The target is SecB from Bacteroidota, a subunit of the preprotein translocase system, and the sequence used here may cover just one domain. Its site combines a β-strand, a neighbouring helix and a proline-containing stretch near the C-terminus, offering both hydrophobic side chains and backbone groups for hydrogen bonding.

Target sequence: MSDSTKIEEINIPFQIKNIEILEVNLAFPGHMIKENNTFHYNINLQHRINQKNKLIFIDTSIEILHQDKKTKLGFIKATCVYFVETLLDYKSDIEEKLIDLPQAFLNTLNSISISTTRGLMFSNFRGTFLHNAVLPIIDPQAFTAEK

The starting binder is a 126-residue nanobody: EVQLQASGGGLVQAGGSLRLSCAASGRDVNLLIVAWFRQAPGKEREFVTAILWFDDKTSYTDSVKGRFTISRDNAKNTVYLEMNSLKPEDTAVYYCATTKFLNVNSARGPEEYDYWGQGTQVTVSS

Predicted structure:
């Protein structure tokens, strides 16, 4: 029998209500991208909340750059829409329109949104000069020290 | 362009604690990874810890695990390093660094970071 100690973690039920691609762009650099090119990725997230419908929107933008970190090669922006039945239980005492969600919950949604957008990026750029662009898994525990 | 300001260093006895801060400012501050590095006299700059901005996943070099804690304040674009149970071998200049760009190599190499703060000295006496 394993230890079944309950941790008072934040357990906020949610569902993915919708996923939409808002923008996809390619900018061919005028020459073939070598197979061993190392792409760089700039990730941006924006949170938007609809209190009336109990929705959280996370807009994830991924910019794909050449290894020079300057030449923009591609862009995708997607939104993940989360329904949170208990959203209004987290209203801030400071302002009624503010929602003060636990950071651990927001981290979970951010991770799902980034992973979803990774898949959308892969799918939308297959067969293009960005065929080999895959957003890596960002796990600091897996990093290796430079020699 | 991002500017980093590291602060909070000082002199402390072994077993003591310090809290370092790294505040980011500038145009289009869009942090992806923030790291602390340290450099002891006569040694190369070494990785201490990093935090991913969007999900708070962290990494620590083995010698500081359980003693140091990295955290962030999104509203202030600030990263903190809580250093507890300090040892004389923790004596170094501590640097914070960040990048807006991810690649597939490593977050522990200093060459992966485009923006660096001025260091803050931490001295641990026995």
């Amino acid at each position: 029998m394993s230890d079944s100690t309950k941790i008072e973690e934040i357990n906020i039920p949610f569902q993915i209500k919708n996923i939409e691609i808002l923008e996809v762009n390619l900018a061919f650099p005028g020459h073939m991208i070598k197979e061993n090119n190392t792409f760089h990725y700039n990730i941006n997230l924006q949170h938007r909340i609809n209190q009336k419908n109990k929705l959280i929107f996370i807009d994830t933008s991924i910019e794909i750059l050449h290894q020079d970190k300057k030449t923009k090669l591609g862009f995708i922006k997607a939104t993940c829409v989360y329904f949170v039945e208990t959203l209004l239980d987290y209203k801030s005492d400071i302002e009624e329109k503010l929602i003060d969600l636990p950071q651990a919950f927001l981290n979970t949604l951010n991770s799902i949104s980034i992973s979803t957008t990774r898949g959308l990026m892969f799918s939308n750029f297959r067969g293009t000069f960005l065929h080999n662009a895959v957003l890596p898994i960002i796990d600091p525990q897996a990093f290796t020290a430079e020699k | 362009e991002v500017q980093l300001q590291a602060s909070g260093g000082g002199l402390v006895q072994a077993g003591g604690s310090l809290r370092l801060s790294c505040a980011a400012s500038g145009r289009d501050v869009n942090l992806l990874i923030v790291a602390w590095f340290r450099q002891a006299p006569g040694k190369e700059r070494e990785f201490v810890t990093a935090i991913l901005w969007f999900d708070d996943k962290t990494s620590y070099t083995d010698s500081v695990k359980g003693r140091f804690t990295i955290s962030r304040d999104n509203a202030k674009n600030t990263v903190y390093l809580e250093m507890n149970s300090l040892k004389p071998e923790d004596t170094a200049v501590y640097y914070c660094a960040t990048t807006k760009f991810l690649n597939v190599n490593s977050a522990r190499g200093p060459e992966e970071y485009d923006y660096w703060g001025q260091g803050t000295q931490v001295t641990v006496s026995s």

All structures and outcomes here come from modelling the interfaces and evaluating them computationally, and none is measured. Numbering runs sequentially along each chain rather than by an antibody scheme.

At the start, the binder's CDR2 sets F54 against target L45 and I114, and L52 against target I138 and P140. In CDR3, L102 pairs its backbone with target Y41, while N30 of CDR1 hydrogen-bonds to the same strand.

The first variant combines L32→N, L102→T and R108→N. Compared with the starting design, it shows a predicted loss of affinity. Originally, binder L32 in CDR1 grazes target I43 and I138, L102 nestles against target L135, P136 and I138, and R108 in CDR3 lies on target F143. The variant cannot be placed reliably, so its contacts are unknown. Shorter, more polar side chains probably cover these hydrophobic surfaces less well, though no single substitution can be blamed.

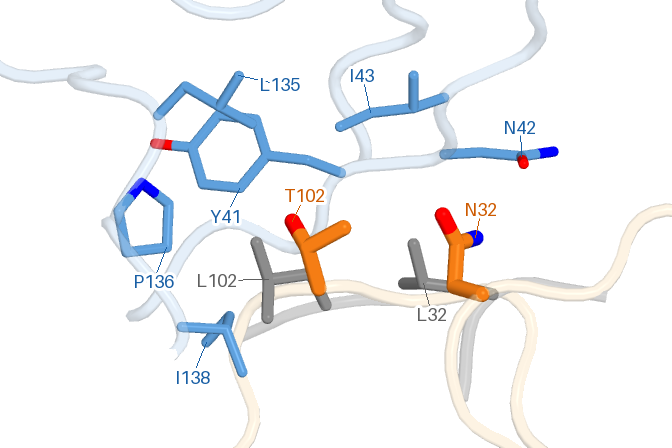
Binder L102→T and L32→N near target Y41, I43, P136 and I138, with old side chains in gray, new ones in orange and target residues in blue. The close-ups each come from a single predicted structure, whose polar contacts are dashed; the discussion ignores those that don't recur across predictions.

Following L32→D, L102→N and R108→M, again on the starting design, the complex shows severely impaired binding in the prediction. The same original contacts are at stake, and no dependable arrangement emerges. Methionine could plausibly still lie on target F143, so the likelier costs are a charge beside the target's isoleucines and an amide on its L135, P136 and I138 patch.

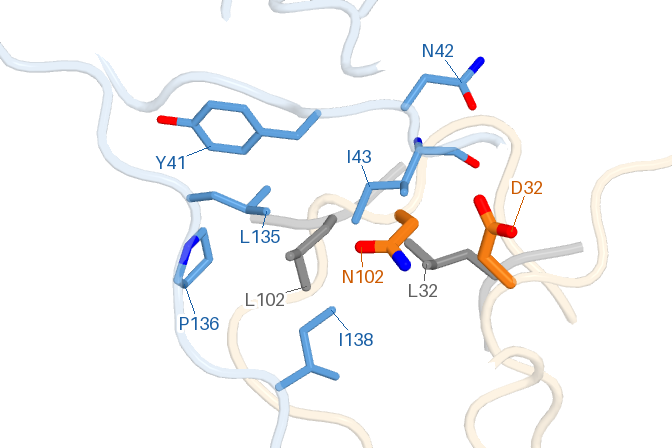
Binder L102→N and L32→D, overlaid on the earlier pose, near target I43, L135, P136 and I138.

L32→Y, D56→S and F101→L versus the starting design: predicted to be much weaker. Binder D56 in CDR2 originally hydrogen-bonds to target N107, and F101 in CDR3 rests on target N42, L65 and K69. The model is unsure how this variant sits. Serine may fall short of N107, leucine may cover less surface, or tyrosine may crowd the strand.

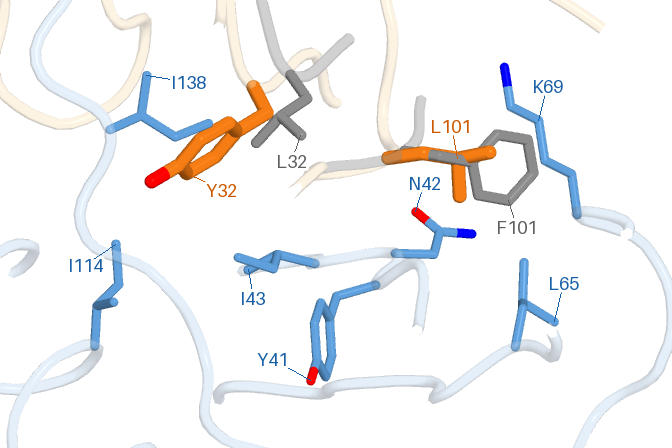
Binder F101→L and L32→Y among target N42, I43, L65, K69 and I138.

Compared with the starting design, the binder carrying D55→W alone loses predicted affinity. This CDR2 residue hydrogen-bonds to target N107 through its backbone, which tryptophan could do in principle too. That contact does not explain the loss, and there is no trustworthy new pose to inspect. Perhaps the bulky ring disturbs a loop shape that aspartate supports.

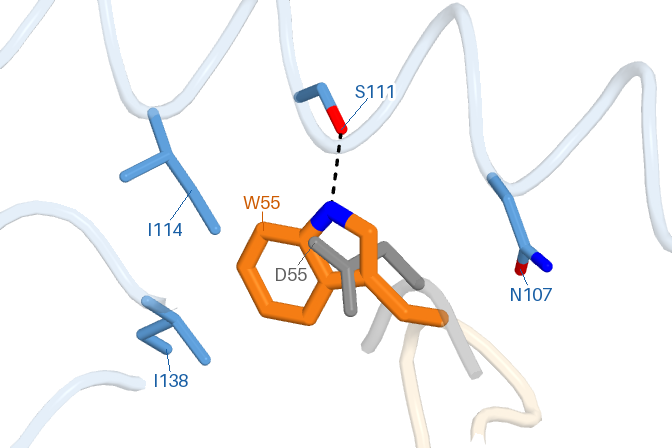
Binder D55→W with target N107, S111, I114 and I138.

Following S59→K, L102→H and R108→L, modelled binding is greatly impaired, and the starting design remains the current lead. Binder S59 in CDR2 sits against target P140 and hydrogen-bonds to its backbone, a close fit that a long lysine is unlikely to reproduce. Histidine also brings polarity to the hydrophobic patch under binder 102, and leucine shortens the side chain lying on target F143. These remain inferences, since the variant's placement is uncertain.

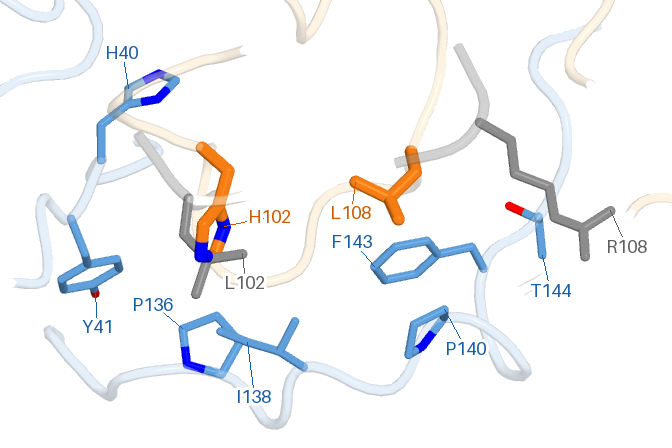
Binder L102→H and R108→L, overlaid on the earlier pose, near target Y41, P136, I138 and F143.

P110→A versus the current lead: about equivalent in predicted binding. Neither residue at this CDR3 position keeps up a contact with the target, and the loop apparently manages without proline's rigidity. The substitution is not carried forward.

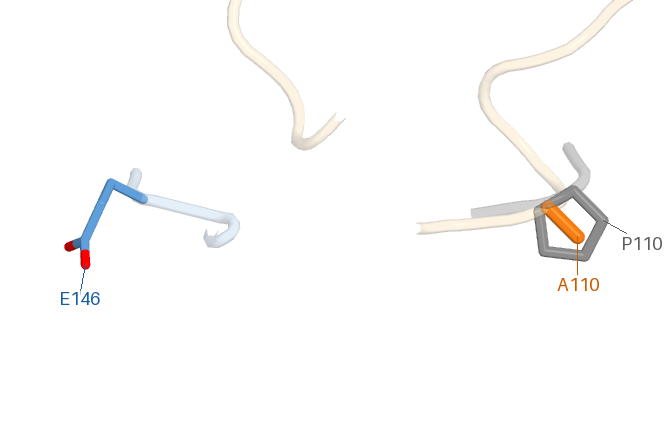
Binder P110→A with target E146.

In comparison to the current lead, the binder carrying G109→L shows essentially no change in computed affinity. This neighbouring position makes no lasting target contact as either glycine or leucine, so the added hydrophobic surface presumably has nothing to bury itself against. Glycine stays.

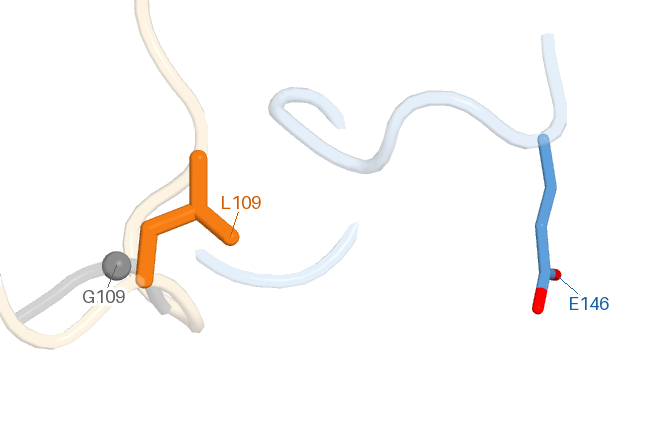
Binder G109→L with target E146.

Following D55→W, K57→S and F101→N, the complex is predicted to bind less well. In the current lead, binder K57 leans on target P140, F101 covers target N42, L65 and K69, and the D55 backbone bonds to target N107. The variant has no reliable pose. Since D55→W is unfavorable by itself, this result says little about the other two substitutions.

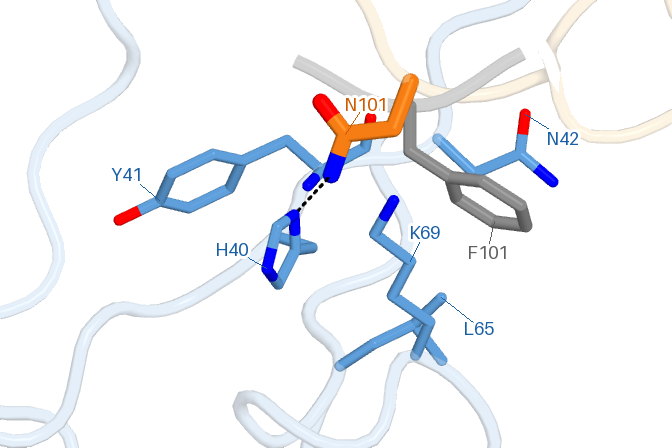
Binder F101→N beside target H40, Y41, N42, L65 and K69.

L52→V versus the current lead: predicted to be stronger. Valine touches the same target residues as leucine, I138 and P140, so the contacts alone do not account for the gain. A shorter, β-branched side chain may let CDR2 settle more comfortably while keeping the contact hydrophobic. This variant becomes the current lead.

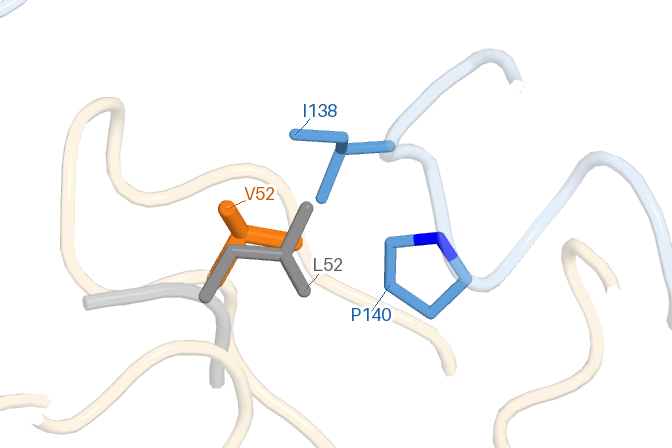
Binder L52→V against target I138 and P140.

Compared with that new lead, the binder carrying D56→A shows a loss of predicted affinity. Aspartate hydrogen-bonds to N107 on the target's helix, whereas alanine only brushes it. Elsewhere, binder F54 gains contact with target N110, and binder A107 loses contact with target P140. The missing hydrogen bond is the simplest explanation, and D56 is retained.

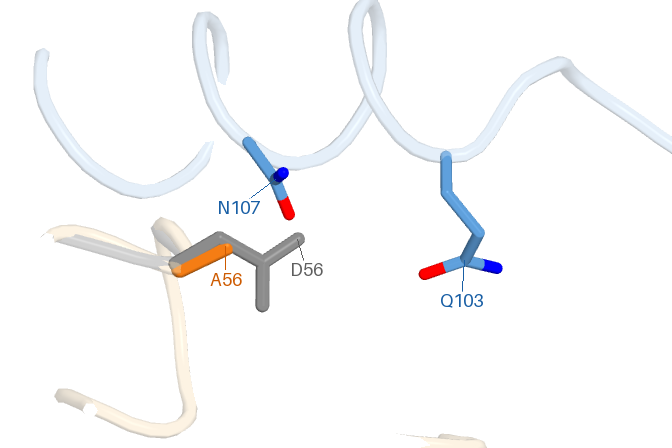
Binder D56→A near target Q103 and N107.

Following V52→L, F54→W and F101→N, the complex shows improved binding in the model. Binder W54 keeps the phenylalanine's contacts with target I43, L45 and I114 and its backbone hydrogen bond to N110, and now also presses against N110 and I138. The larger ring plausibly fills the hydrophobic space between strand and helix more fully. The restored binder L52 meets target P140 and F143, while N101 gives up the old aromatic packing and merely skims target N42, I43 and N44.

The pose also shifts. Binder N30 trades its hydrogen bonds with target N42 and I43 for one to the L45 backbone, and binder L32 moves from target I138 to N44 and L45. Tryptophan is a tempting explanation, but its effect is not isolated. All three substitutions pass into the current lead.

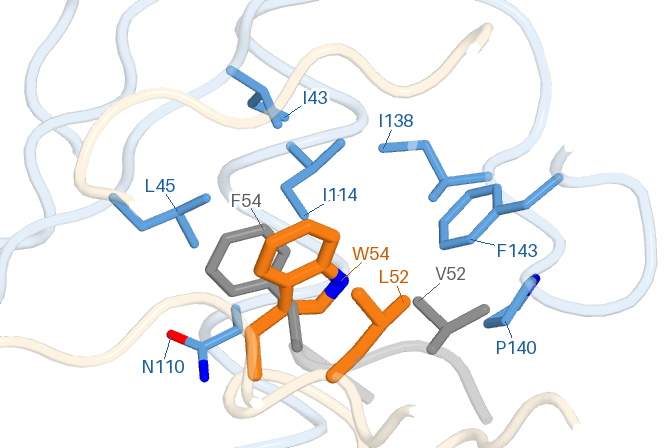
Binder F54→W and V52→L among target I43, L45, N110, I114, I138, P140 and F143.

N101→Y, N105→Q and R108→V versus the current lead: much weaker, by prediction. Tyrosine gains packing on target N42, E63 and L65 and a hydrogen bond to E63, but the rest of CDR3 gives up a great deal. In the lead, binder N105 lies on target H40 and hydrogen-bonds to the F39 and Y41 backbones and, through its own backbone, to T144. Glutamine, just one carbon longer, only grazes target T38.

Binder R108 likewise hydrogen-bonds to the target backbone at F143 and T144 and stretches along F143 to A145, whereas valine keeps only the F143 packing. Binder F47 picks up target T144, but L52 loses target F143 and V104 loses target Y41. The lost hydrogen-bond network is a plausible cause, although tyrosine's bulk may contribute.

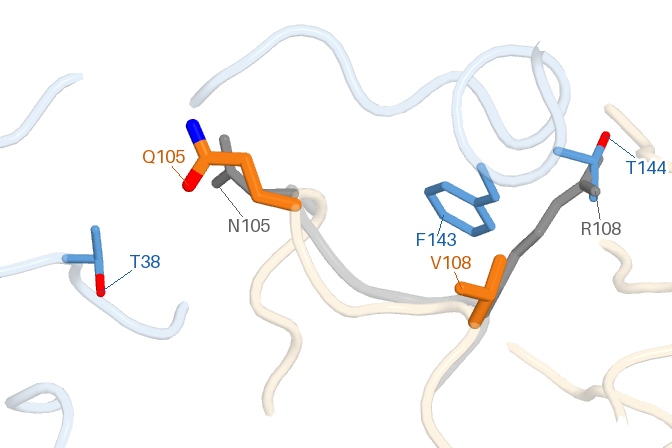
Binder R108→V and N105→Q near target T38, F143 and T144, with the old binder overlaid on the new pose.

In comparison to the current lead, the binder carrying N101→W alone shows a large loss of predicted affinity. Where asparagine hardly engages the target, tryptophan lies against H40, Y41, N42 and L65. The pose moves, however: binder N30 returns to its earlier partners, target N42 and I43, and binder L32 leaves target N44 and L45 for I43. A large ring here appears to win local contacts at the expense of the lead's overall fit, so N101 stays.

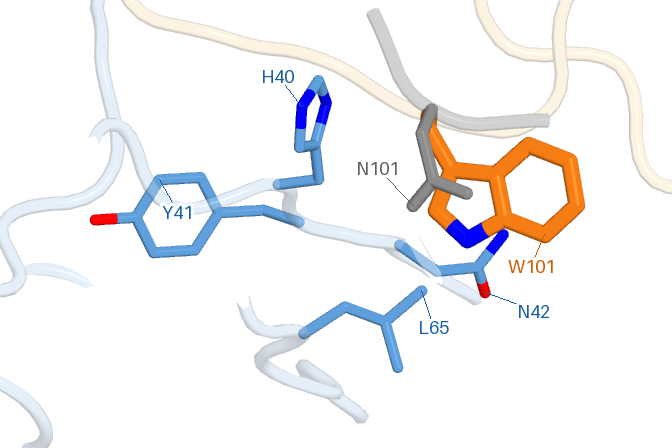
Binder N101→W near target H40, Y41, N42 and L65, with the old binder overlaid on the new pose.

Following N103→Y, computed binding is sharply impaired. Binder N103 rests on target H40, hydrogen-bonds to it, and uses its backbone to bond to target N42. The variant cannot be positioned with confidence. Tyrosine is probably too large to reproduce this compact polar fit and may push CDR3 off the strand.

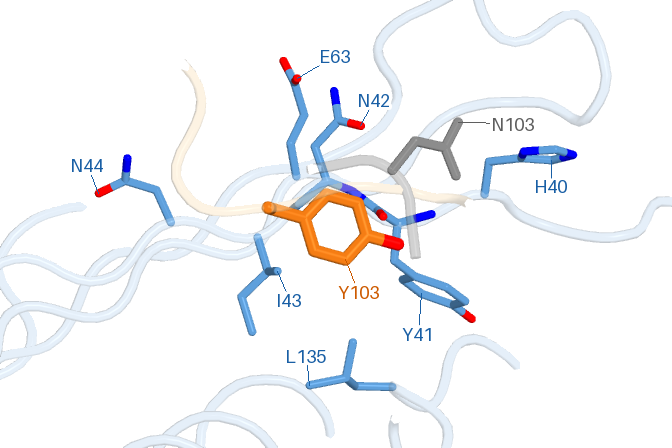
Binder N103→Y, overlaid on the earlier pose, near target H40, Y41, N42 and E63.

T58→S, L102→R and S106→E versus the current lead: expected to be far weaker. Binder T58 and S106 touch the target only lightly, while L102 now pairs backbone to backbone with target I43 and lies against it. No convincing pose is found. Placing a charged arginine at that hydrophobic contact is the natural suspect, but position 102 is never changed alone.

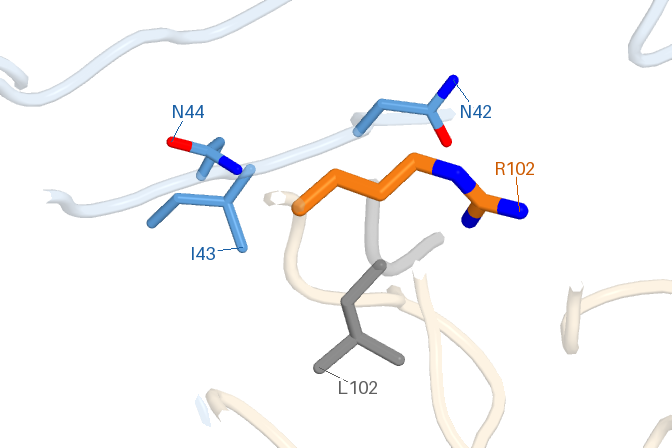
Binder L102→R, overlaid on the earlier pose, beside target N42, I43 and N44.

The best design overall is the one produced by V52→L, F54→W and F101→N. With position 52 back to leucine, it differs from the start only by F54→W and F101→N, and it is predicted to bind far better, with a confidently modelled interface.

Final sequence: EVQLQASGGGLVQAGGSLRLSCAASGRDVNLLIVAWFRQAPGKEREFVTAILWWDDKTSYTDSVKGRFTISRDNAKNTVYLEMNSLKPEDTAVYYCATTKNLNVNSARGPEEYDYWGQGTQVTVSS

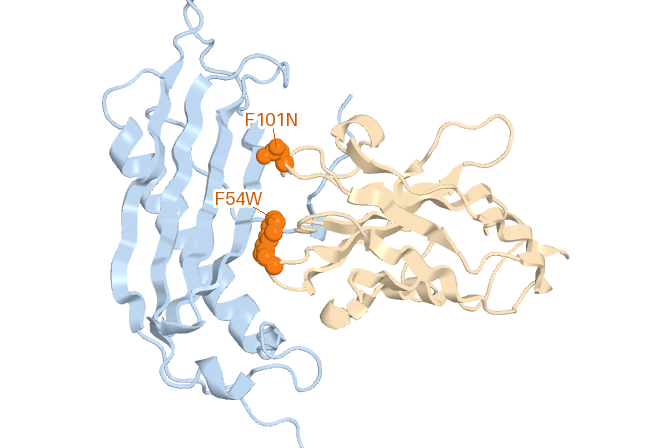
The whole final complex, with the target in pale blue, the binder in pale orange and the side chains from F54→W and F101→N as orange spheres.

For this target, the predictions favor a large aromatic at binder 54, reaching target I43, L45, I114 and I138, together with a small polar residue at binder 101. Around that anchor, they favor an aliphatic side chain at 52 beside target P140 and aspartate at 56 to hydrogen-bond with target N107. The best design also keeps a small serine at 59 against target P140.

Along the target's strand, the favored pattern is leucine at binder 32 and 102, backbone pairing through 102 and 104, and compact asparagines at 103 and 105. Arginine at binder 108 holds the target's F143 to A145 stretch. Of these positions, only 103 is tested alone, so the others are less certain.

The predictions argue against bulky rings at binder 55 and 103, or at 101 once W54 is present, and more tentatively against polar or charged replacements for the leucines at 32 and 102. The substitutions tried at 109 and 110 make little difference. Extra contacts at one residue are worth pursuing only if the rest of the modelled interface stays well seated.